Researcher: The target is a bacterial DUF2383 domain-containing protein: MNKNHDASDGIDDALIAEATAQLNQEIKVLDTWLAELAHAATSDEESMAAYQSYTDMRASRCEMLSSLANQIKGDGQSA

The starting binder is a nanobody, numbered sequentially along its chain: QVQLVESGGGLVQAGGSLRLACIASGRTLSRYRFAWFRQAPGKEREFVAAISGKGDLTYYGESVKGRFTISRDNAKNTVYLQMNRLKPEDTAVYFCAAIFGDFSLSVREELYPFWGQGTQVTVSS

Predicted complex (target, then binder):
């Protein structure tokens, strides 16, 4: 009886795990780019705009990770 | 800060060629890496090609490899996509995109913060 539930959740869990890995990879790339911009010792308008843009992109990925983590936990009433 | 405008799109017969241009406004074009993406009607946007700031490193999508060439002319603030042996399946809106910084190239559209409006390419059989 529980086997059908586990098989369905297993497929969804695999897709969520793949998305989580991809988001973590993107965050690592963005952190590298942000660190390089910070160390370049430039304050020109282009560098500052890029820094803000990459910061926003990183925040969006962190938000997506939080959303995926909530789906895996199945927050709420199952307990 | 960087503004991108694509041009050179149009109607061409299968087997033909087109050269797209992406004109970038900015003082230090070599500080940006560029890519072309395309979107056919009803399909998701697809990576086409990318080029480093110096122009010494390029990547191509498998469906265009050997037929398309990305290049840049920093004196003209322009990135080009030479498209040869065009097929009907190359029909799409082509977008230029940019990443500021001297970093590794990316084929993922989600990492490109700057985009042009696109130019239509239509390949008739």

Modeller: Every structure and binding outcome here is a computational prediction, not a measurement.

Researcher: Does F100T/P113N, in the binder's CDR3 loop, strengthen binding?

Modeller: No, predicted binding gets weaker. Neither this design nor the starting one has a reliable placement on the target, so contacts can't explain the drop, and neither swap can be singled out. The starting sequence remains the working design.

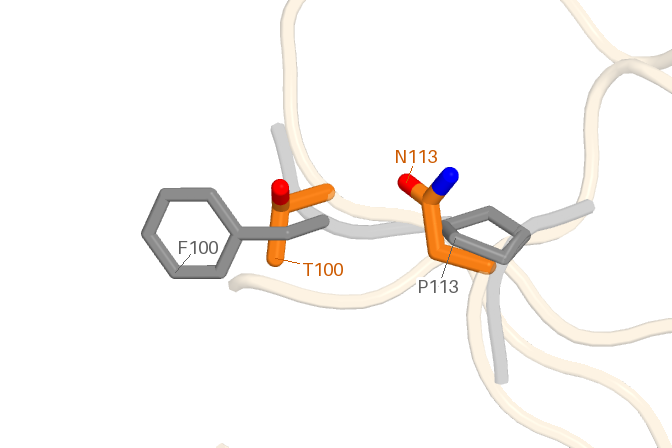
F100T/P113N, with the old binder laid onto the new pose, shows old side chains in gray and new ones in orange; target residues would be blue, but none is close enough to be drawn. These views use one predicted model apiece and draw its polar contacts as dashes; the text goes by what most predictions agree on, which may be fewer bonds.

Researcher: What's the effect of S106T, also in CDR3?

Modeller: Positive, by prediction. With Ser106 the binder has no settled position, but now it docks with Thr106 against the target's Trp33. Threonine keeps the hydroxyl and adds a methyl group, which may give that aromatic ring a better surface to meet. S106T enters the working design.

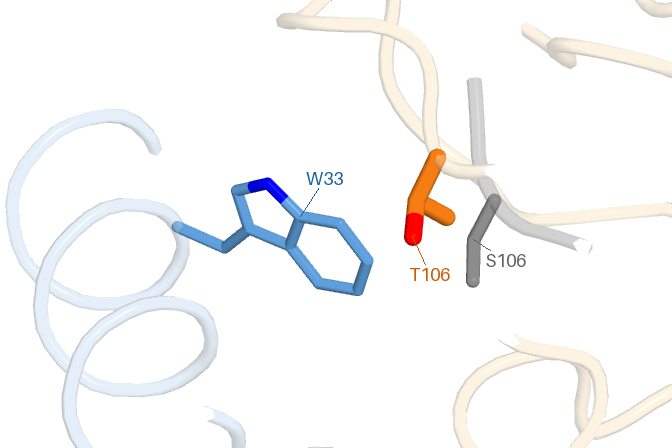
S106T is shown with the target's Trp33.

Researcher: Would I99A in CDR3 be a gain or a loss?

Modeller: A predicted gain. Ile99 lies against the target's Trp33 and Tyr54, whereas Ala99 touches only Trp33. The binder's Phe103 also leaves Trp33, but its Arg33, in CDR1, gains a salt bridge to the target's Glu36. The smaller side chain may let the loops settle where that charge pair can form. I99A is carried forward.

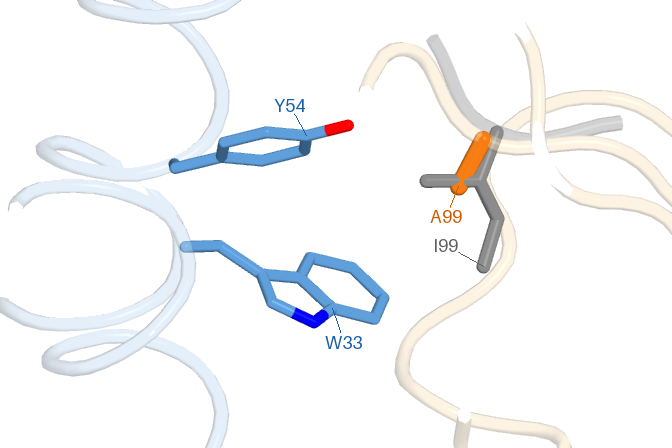
I99A is shown with the target's Trp33 and Tyr54.

Researcher: Evaluate the effect of T106L/L111R, both in CDR3, on affinity.

Modeller: Predicted affinity falls sharply, and the binder no longer docks convincingly. In the working design, Thr106 meets the target's Val29 and Trp33, while Leu111 covers Glu26, Val29, Leu30, Trp33 and Met57. Extra bulk and a positive charge could both disturb this largely hydrophobic patch, but the pair doesn't separate their effects. Both swaps are dropped.

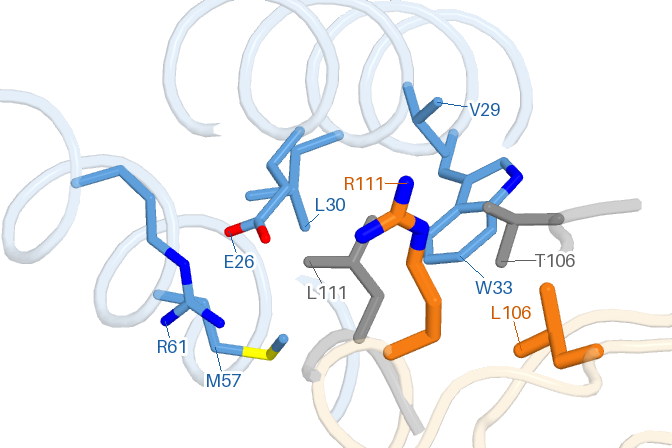
T106L/L111R is shown with the target's Glu26, Val29, Leu30, Trp33, Met57 and Arg61.

Researcher: Does F103N in CDR3 strengthen binding?

Modeller: No, predicted binding stays about the same. Phe103 rests against the target's Glu36, and so does Asn103. A small polar amide serves about as well as a large ring, suggesting that this contact needs no aromatic group. The working design keeps Phe103.

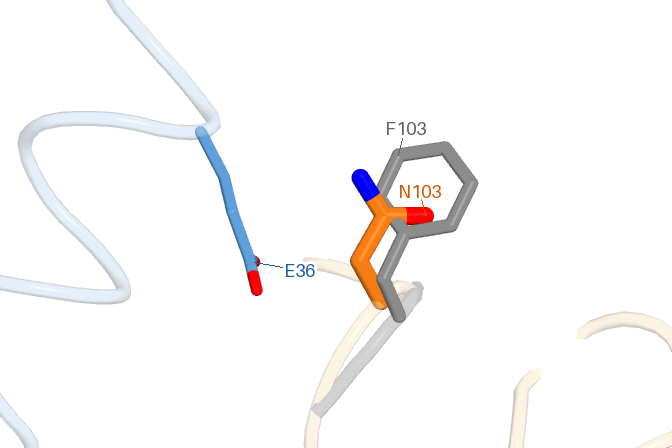
F103N is shown with the target's Glu36.

Researcher: What's the effect of R31M in CDR1?

Modeller: Strongly negative in the prediction. The binder's Arg31 forms salt bridges with the target's Asp44 and Glu46 and a hydrogen bond with Ser47. Methionine is long too, but has neither the charge nor the hydrogen-bond donors, and with it the binding position becomes uncertain. That acidic patch probably serves as an anchor, so Arg31 stays.

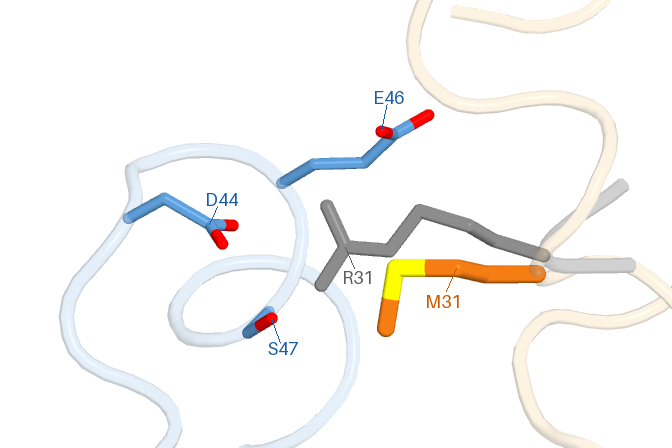
R31M, laid onto the earlier design's pose, is shown with the target's Asp44, Glu46 and Ser47.

Researcher: Would F100V in CDR3 be a gain or a loss?

Modeller: A large predicted loss. Phe100 nestles among the target's Leu37, Glu46, Ser47 and Ala50, and its backbone hydrogen-bonds to Tyr54. With Val100, no dependable binding arrangement emerges. Valine is hydrophobic, but probably too short to span the surface that the ring covers. Phe100 is retained.

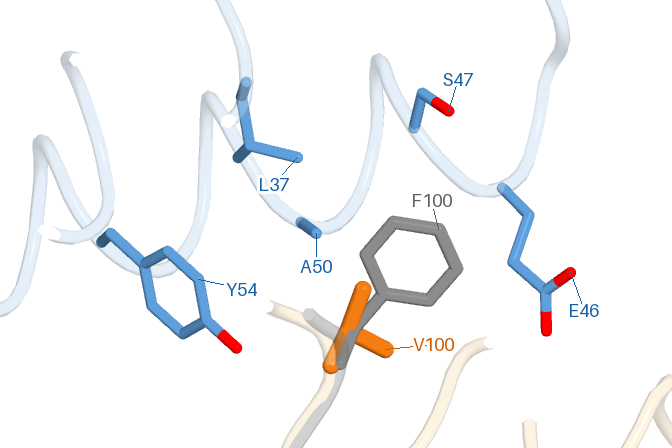
F100V, laid onto the earlier design's pose, is shown with the target's Leu37, Glu46, Ser47, Ala50 and Tyr54.

Researcher: Evaluate F34M/P113T, in CDR1 and CDR3 respectively.

Modeller: Predicted affinity increases. Neither position makes a lasting contact with the target before or after, although the binder's Arg108 gains a salt bridge to the target's Glu26. The effect may be indirect, through repacking inside the nanobody or a freer backbone once the proline is gone. Neither swap can take the credit alone, and both join the working design.

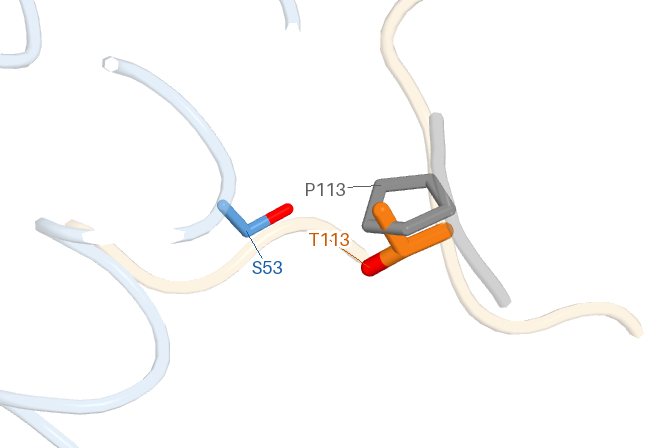
The P113T swap is shown with the target's Ser53.

Researcher: Does R108L in CDR3 strengthen binding?

Modeller: Yes, it is predicted to. Arg108 touches the target's Gln22 and Glu26 and forms the salt bridge with Glu26. Leu108 gives up that bridge and lies along Gln25 and Glu26. Elsewhere, the binder's Glu110 gains a hydrogen bond to the target's Gln22, while its Ser104 loses a backbone hydrogen bond to the target's Trp33.

Even polar residues have carbon stems, and a leucine fitted against them may be worth more than a charge pair that competes with water. R108L is carried forward.

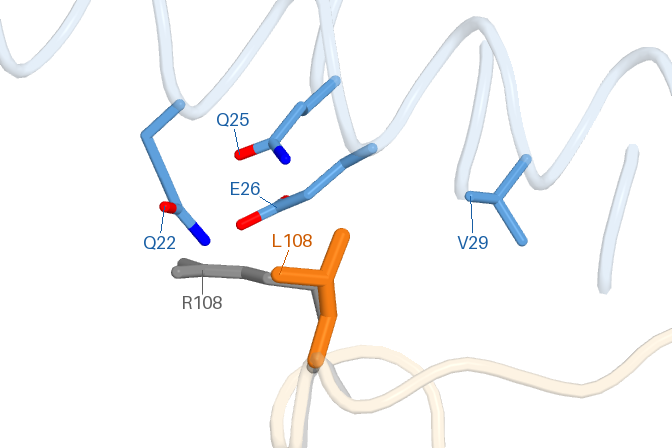
R108L is shown with the target's Gln22, Gln25, Glu26 and Val29.

Researcher: What's the effect of R33F/E110D, in CDR1 and CDR3?

Modeller: The predicted effect is strongly negative. Like the arginine it replaces, the binder's Phe33 touches the target's Trp33, but it cannot form the salt bridge to Glu36. Asp110 leaves Glu110's place by the target's Gln22 and Glu26, meeting Met57 and pairing with Arg61 instead.

The binder's Ser104 loses its hydrogen bonds to Glu36, and its Thr106 comes away from Val29. New contacts from the binder's Arg27 to Glu46, and from its Phe103 to Trp33 and Leu37, apparently don't compensate. The interface seems to shift, though either swap could be responsible. Neither is kept.

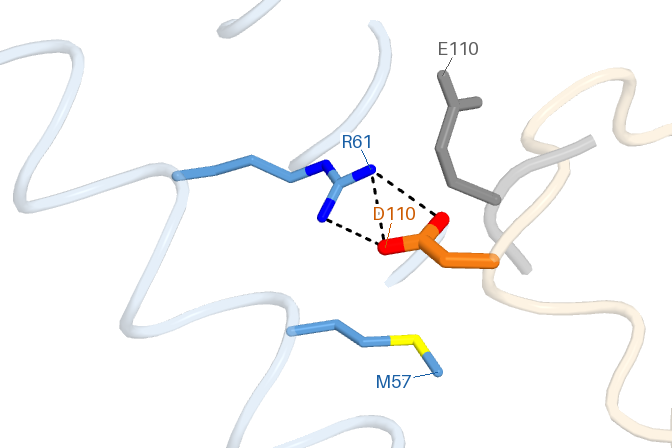
The E110D swap, with the old binder laid onto the new pose, is shown with the target's Met57 and Arg61.

Researcher: Would T106L on its own be a gain or a loss?

Modeller: A large loss, as modelled. Thr106 touches the target's Val29 and Trp33, but Leu106 keeps only Trp33. The binder's nearby Ser104 loses its hydrogen bond to Trp33 and its backbone bond to Glu36, although its Arg27 picks up contact with the target's Glu46. Since threonine does better than both serine and leucine, the site seems to reward a compact, branched side chain. Thr106 stays.

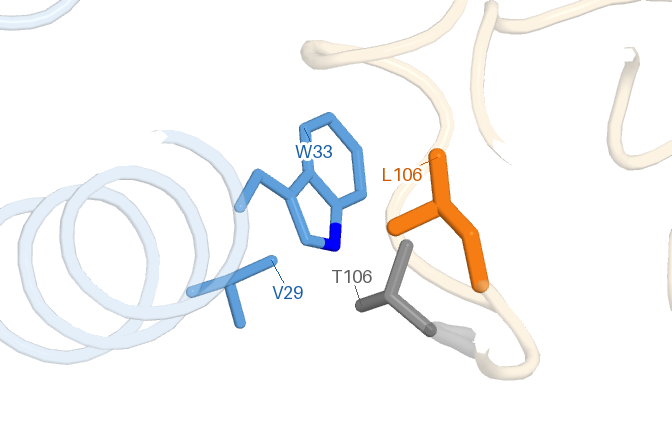
T106L is shown with the target's Val29 and Trp33.

Researcher: Evaluate the effect of E110S in CDR3.

Modeller: There is no discernible effect on predicted affinity. Glu110 hydrogen-bonds to the target's Gln22, but also sits against Glu26, which shares its negative charge. Ser110 hydrogen-bonds to Glu26 instead. Relief from repulsion may roughly balance the lost contacts. The working design keeps Glu110.

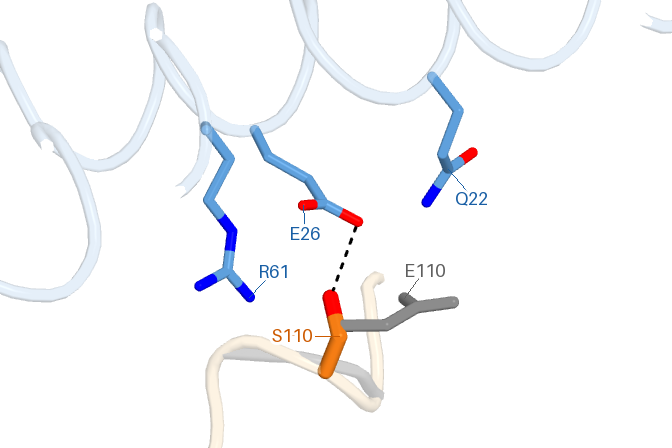
E110S is shown with the target's Gln22, Glu26 and Arg61.

Researcher: Does L111Y in CDR3 strengthen binding?

Modeller: No, binding is predicted to weaken. Leu111 sits against the target's Glu26, Val29, Leu30 and Trp33. Tyr111 keeps Leu30 and Trp33, loses Val29, reaches Met57 and Arg61, and hydrogen-bonds to Glu26 and Arg61.

Elsewhere, the binder's Arg33 trades its salt bridge to Glu36 for a hydrogen bond to Tyr54, its Ala99 leaves Trp33, and its Ser104 loses the backbone bond to Glu36. The binder's Arg27 and Phe103 gain contact with Glu46 and Trp33, respectively. The larger ring may win its own contacts by displacing more useful ones, so Leu111 remains.

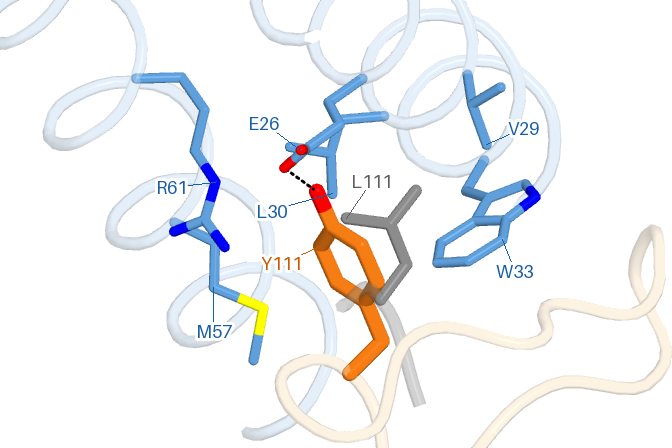
L111Y is shown with the target's Glu26, Val29, Leu30, Trp33, Met57 and Arg61.

Researcher: What's the effect of F100L?

Modeller: Negative, and the predicted drop is large. Leu100 keeps the backbone hydrogen bond to the target's Tyr54 and still touches Glu46 and Ala50, but loses Phe100's contacts with Leu37 and Ser47. The binder's Glu110 also stops resting against the target's Glu26. As with valine, being hydrophobic seems insufficient without the breadth of the ring. Phe100 stays.

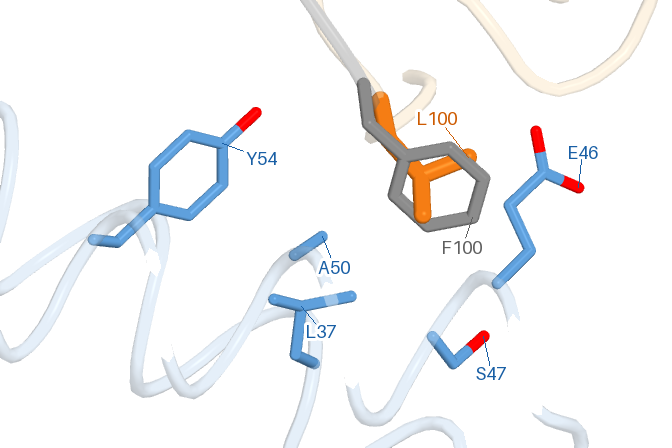
F100L is shown with the target's Leu37, Glu46, Ser47, Ala50 and Tyr54.

Researcher: Would L108D be a gain or a loss?

Modeller: A predicted loss. Leu108 lies along the target's Gln25 and Glu26. Asp108 hydrogen-bonds to Gln22, but leaves Gln25 and puts a negative charge against Glu26. The binder's Glu110 meanwhile loses its contacts with Gln22 and Glu26. Repulsion may contribute, and because leucine also beats arginine, uncharged packing seems to suit this spot. Leu108 is kept.

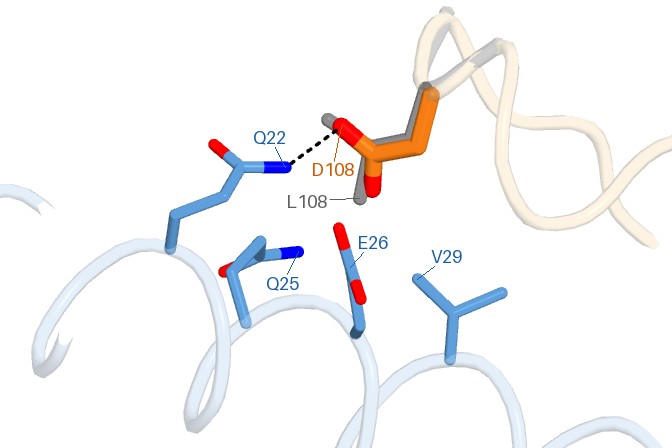
L108D is shown with the target's Gln22, Gln25, Glu26 and Val29.

Researcher: Evaluate the effect of L111H on affinity.

Modeller: Predicted affinity decreases steeply. His111 retains only the target's Trp33, giving up leucine's contacts with Glu26, Val29 and Leu30. The binder's Arg33 and Ser104 both lose their bonds to the target's Glu36, while its Arg27 gains contact with Glu46. A flat, polar ring probably fits this greasy patch poorly. The working design is unchanged.

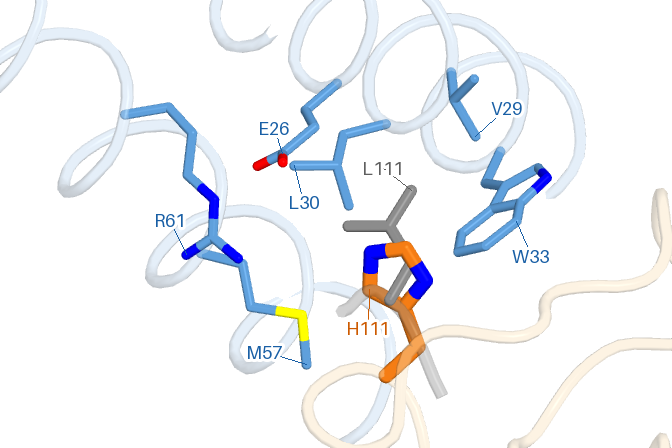
L111H is shown with the target's Glu26, Val29, Leu30, Trp33, Met57 and Arg61.

Researcher: Does R33S in CDR1 strengthen binding?

Modeller: No, predicted binding gets much weaker, and the binder's placement becomes unreliable. Its Arg33 both leans on the target's Trp33 and forms a salt bridge with Glu36, and serine lacks the reach and the charge for these jobs. The design containing Phe33 also lacks that bridge and fares poorly, consistent with a need for length and positive charge together. Arg33 stays.

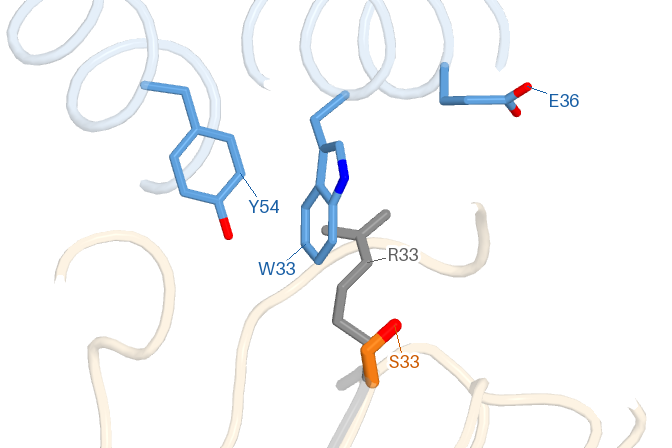
R33S is shown with the target's Trp33, Glu36 and Tyr54.

Researcher: What's the effect of L111R on its own?

Modeller: Strongly negative, by prediction. Leu111's fit against the target's Glu26, Val29, Leu30 and Trp33 gives way to no clear docking position at all. Arginine could in principle pair with Glu26, but its charge is probably costly among the hydrophobic neighbours. Like tyrosine and histidine, it falls short of leucine and is not kept.

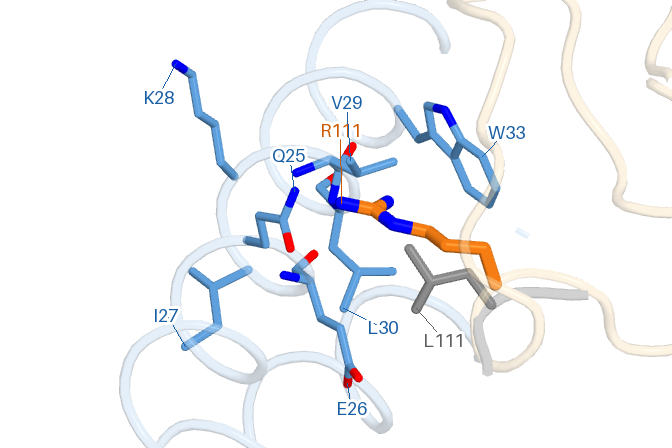
L111R, laid onto the earlier design's pose, is shown with target residues including Glu26, Val29, Leu30 and Trp33.

Researcher: Which design is best overall?

Modeller: The one carrying F34M/I99A/S106T/R108L/P113T: QVQLVESGGGLVQAGGSLRLACIASGRTLSRYRMAWFRQAPGKEREFVAAISGKGDLTYYGESVKGRFTISRDNAKNTVYLQMNRLKPEDTAVYFCAAAFGDFSLTVLEELYTFWGQGTQVTVSS

It is predicted to bind far better than the starting design, though its interface is modelled with only moderate confidence.

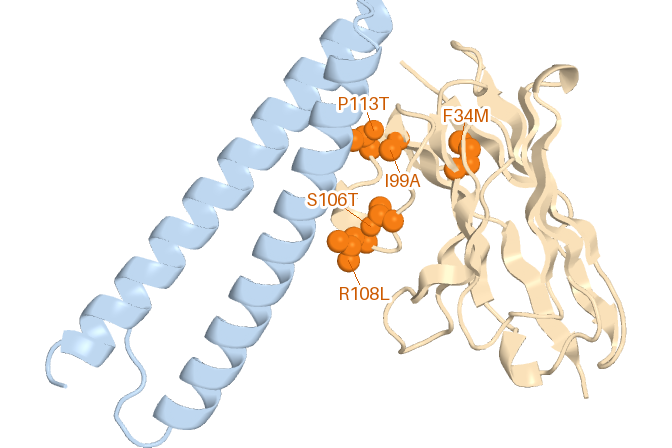
The whole final complex shows the target in pale blue, the binder in pale orange, and side chains that differ from the start as orange spheres.

Researcher: What does this target want from a binder?

Modeller: The predictions favor close packing on its helical surface, flanked by charge pairs. Around the target's Val29, Leu30 and Trp33, that means leucine at binder position 111, a compact threonine at 106 and a small alanine at 99. They also favor phenylalanine's broad ring at 100, between the target's Leu37 and Ala50, and an uncharged leucine at 108, along Gln25 and Glu26.

For charge, they favor the binder's Arg31 at the target's Asp44 and Glu46, and its Arg33 at Glu36. The binder's Arg27 and Tyr32 also engage Glu46, and its Ser104 bonds to Trp33 and Glu36, though none of these is swapped. Binder positions 103 and 110 look more tolerant, accepting asparagine and serine respectively.

The predictions argue against removing Arg31 or Arg33, shrinking Phe100, enlarging Thr106, charging position 108, or putting a ring or a positive charge at 111. They also suggest that a new hydrogen bond or salt bridge is a poor trade if it costs the binder its hold on the target's Glu36.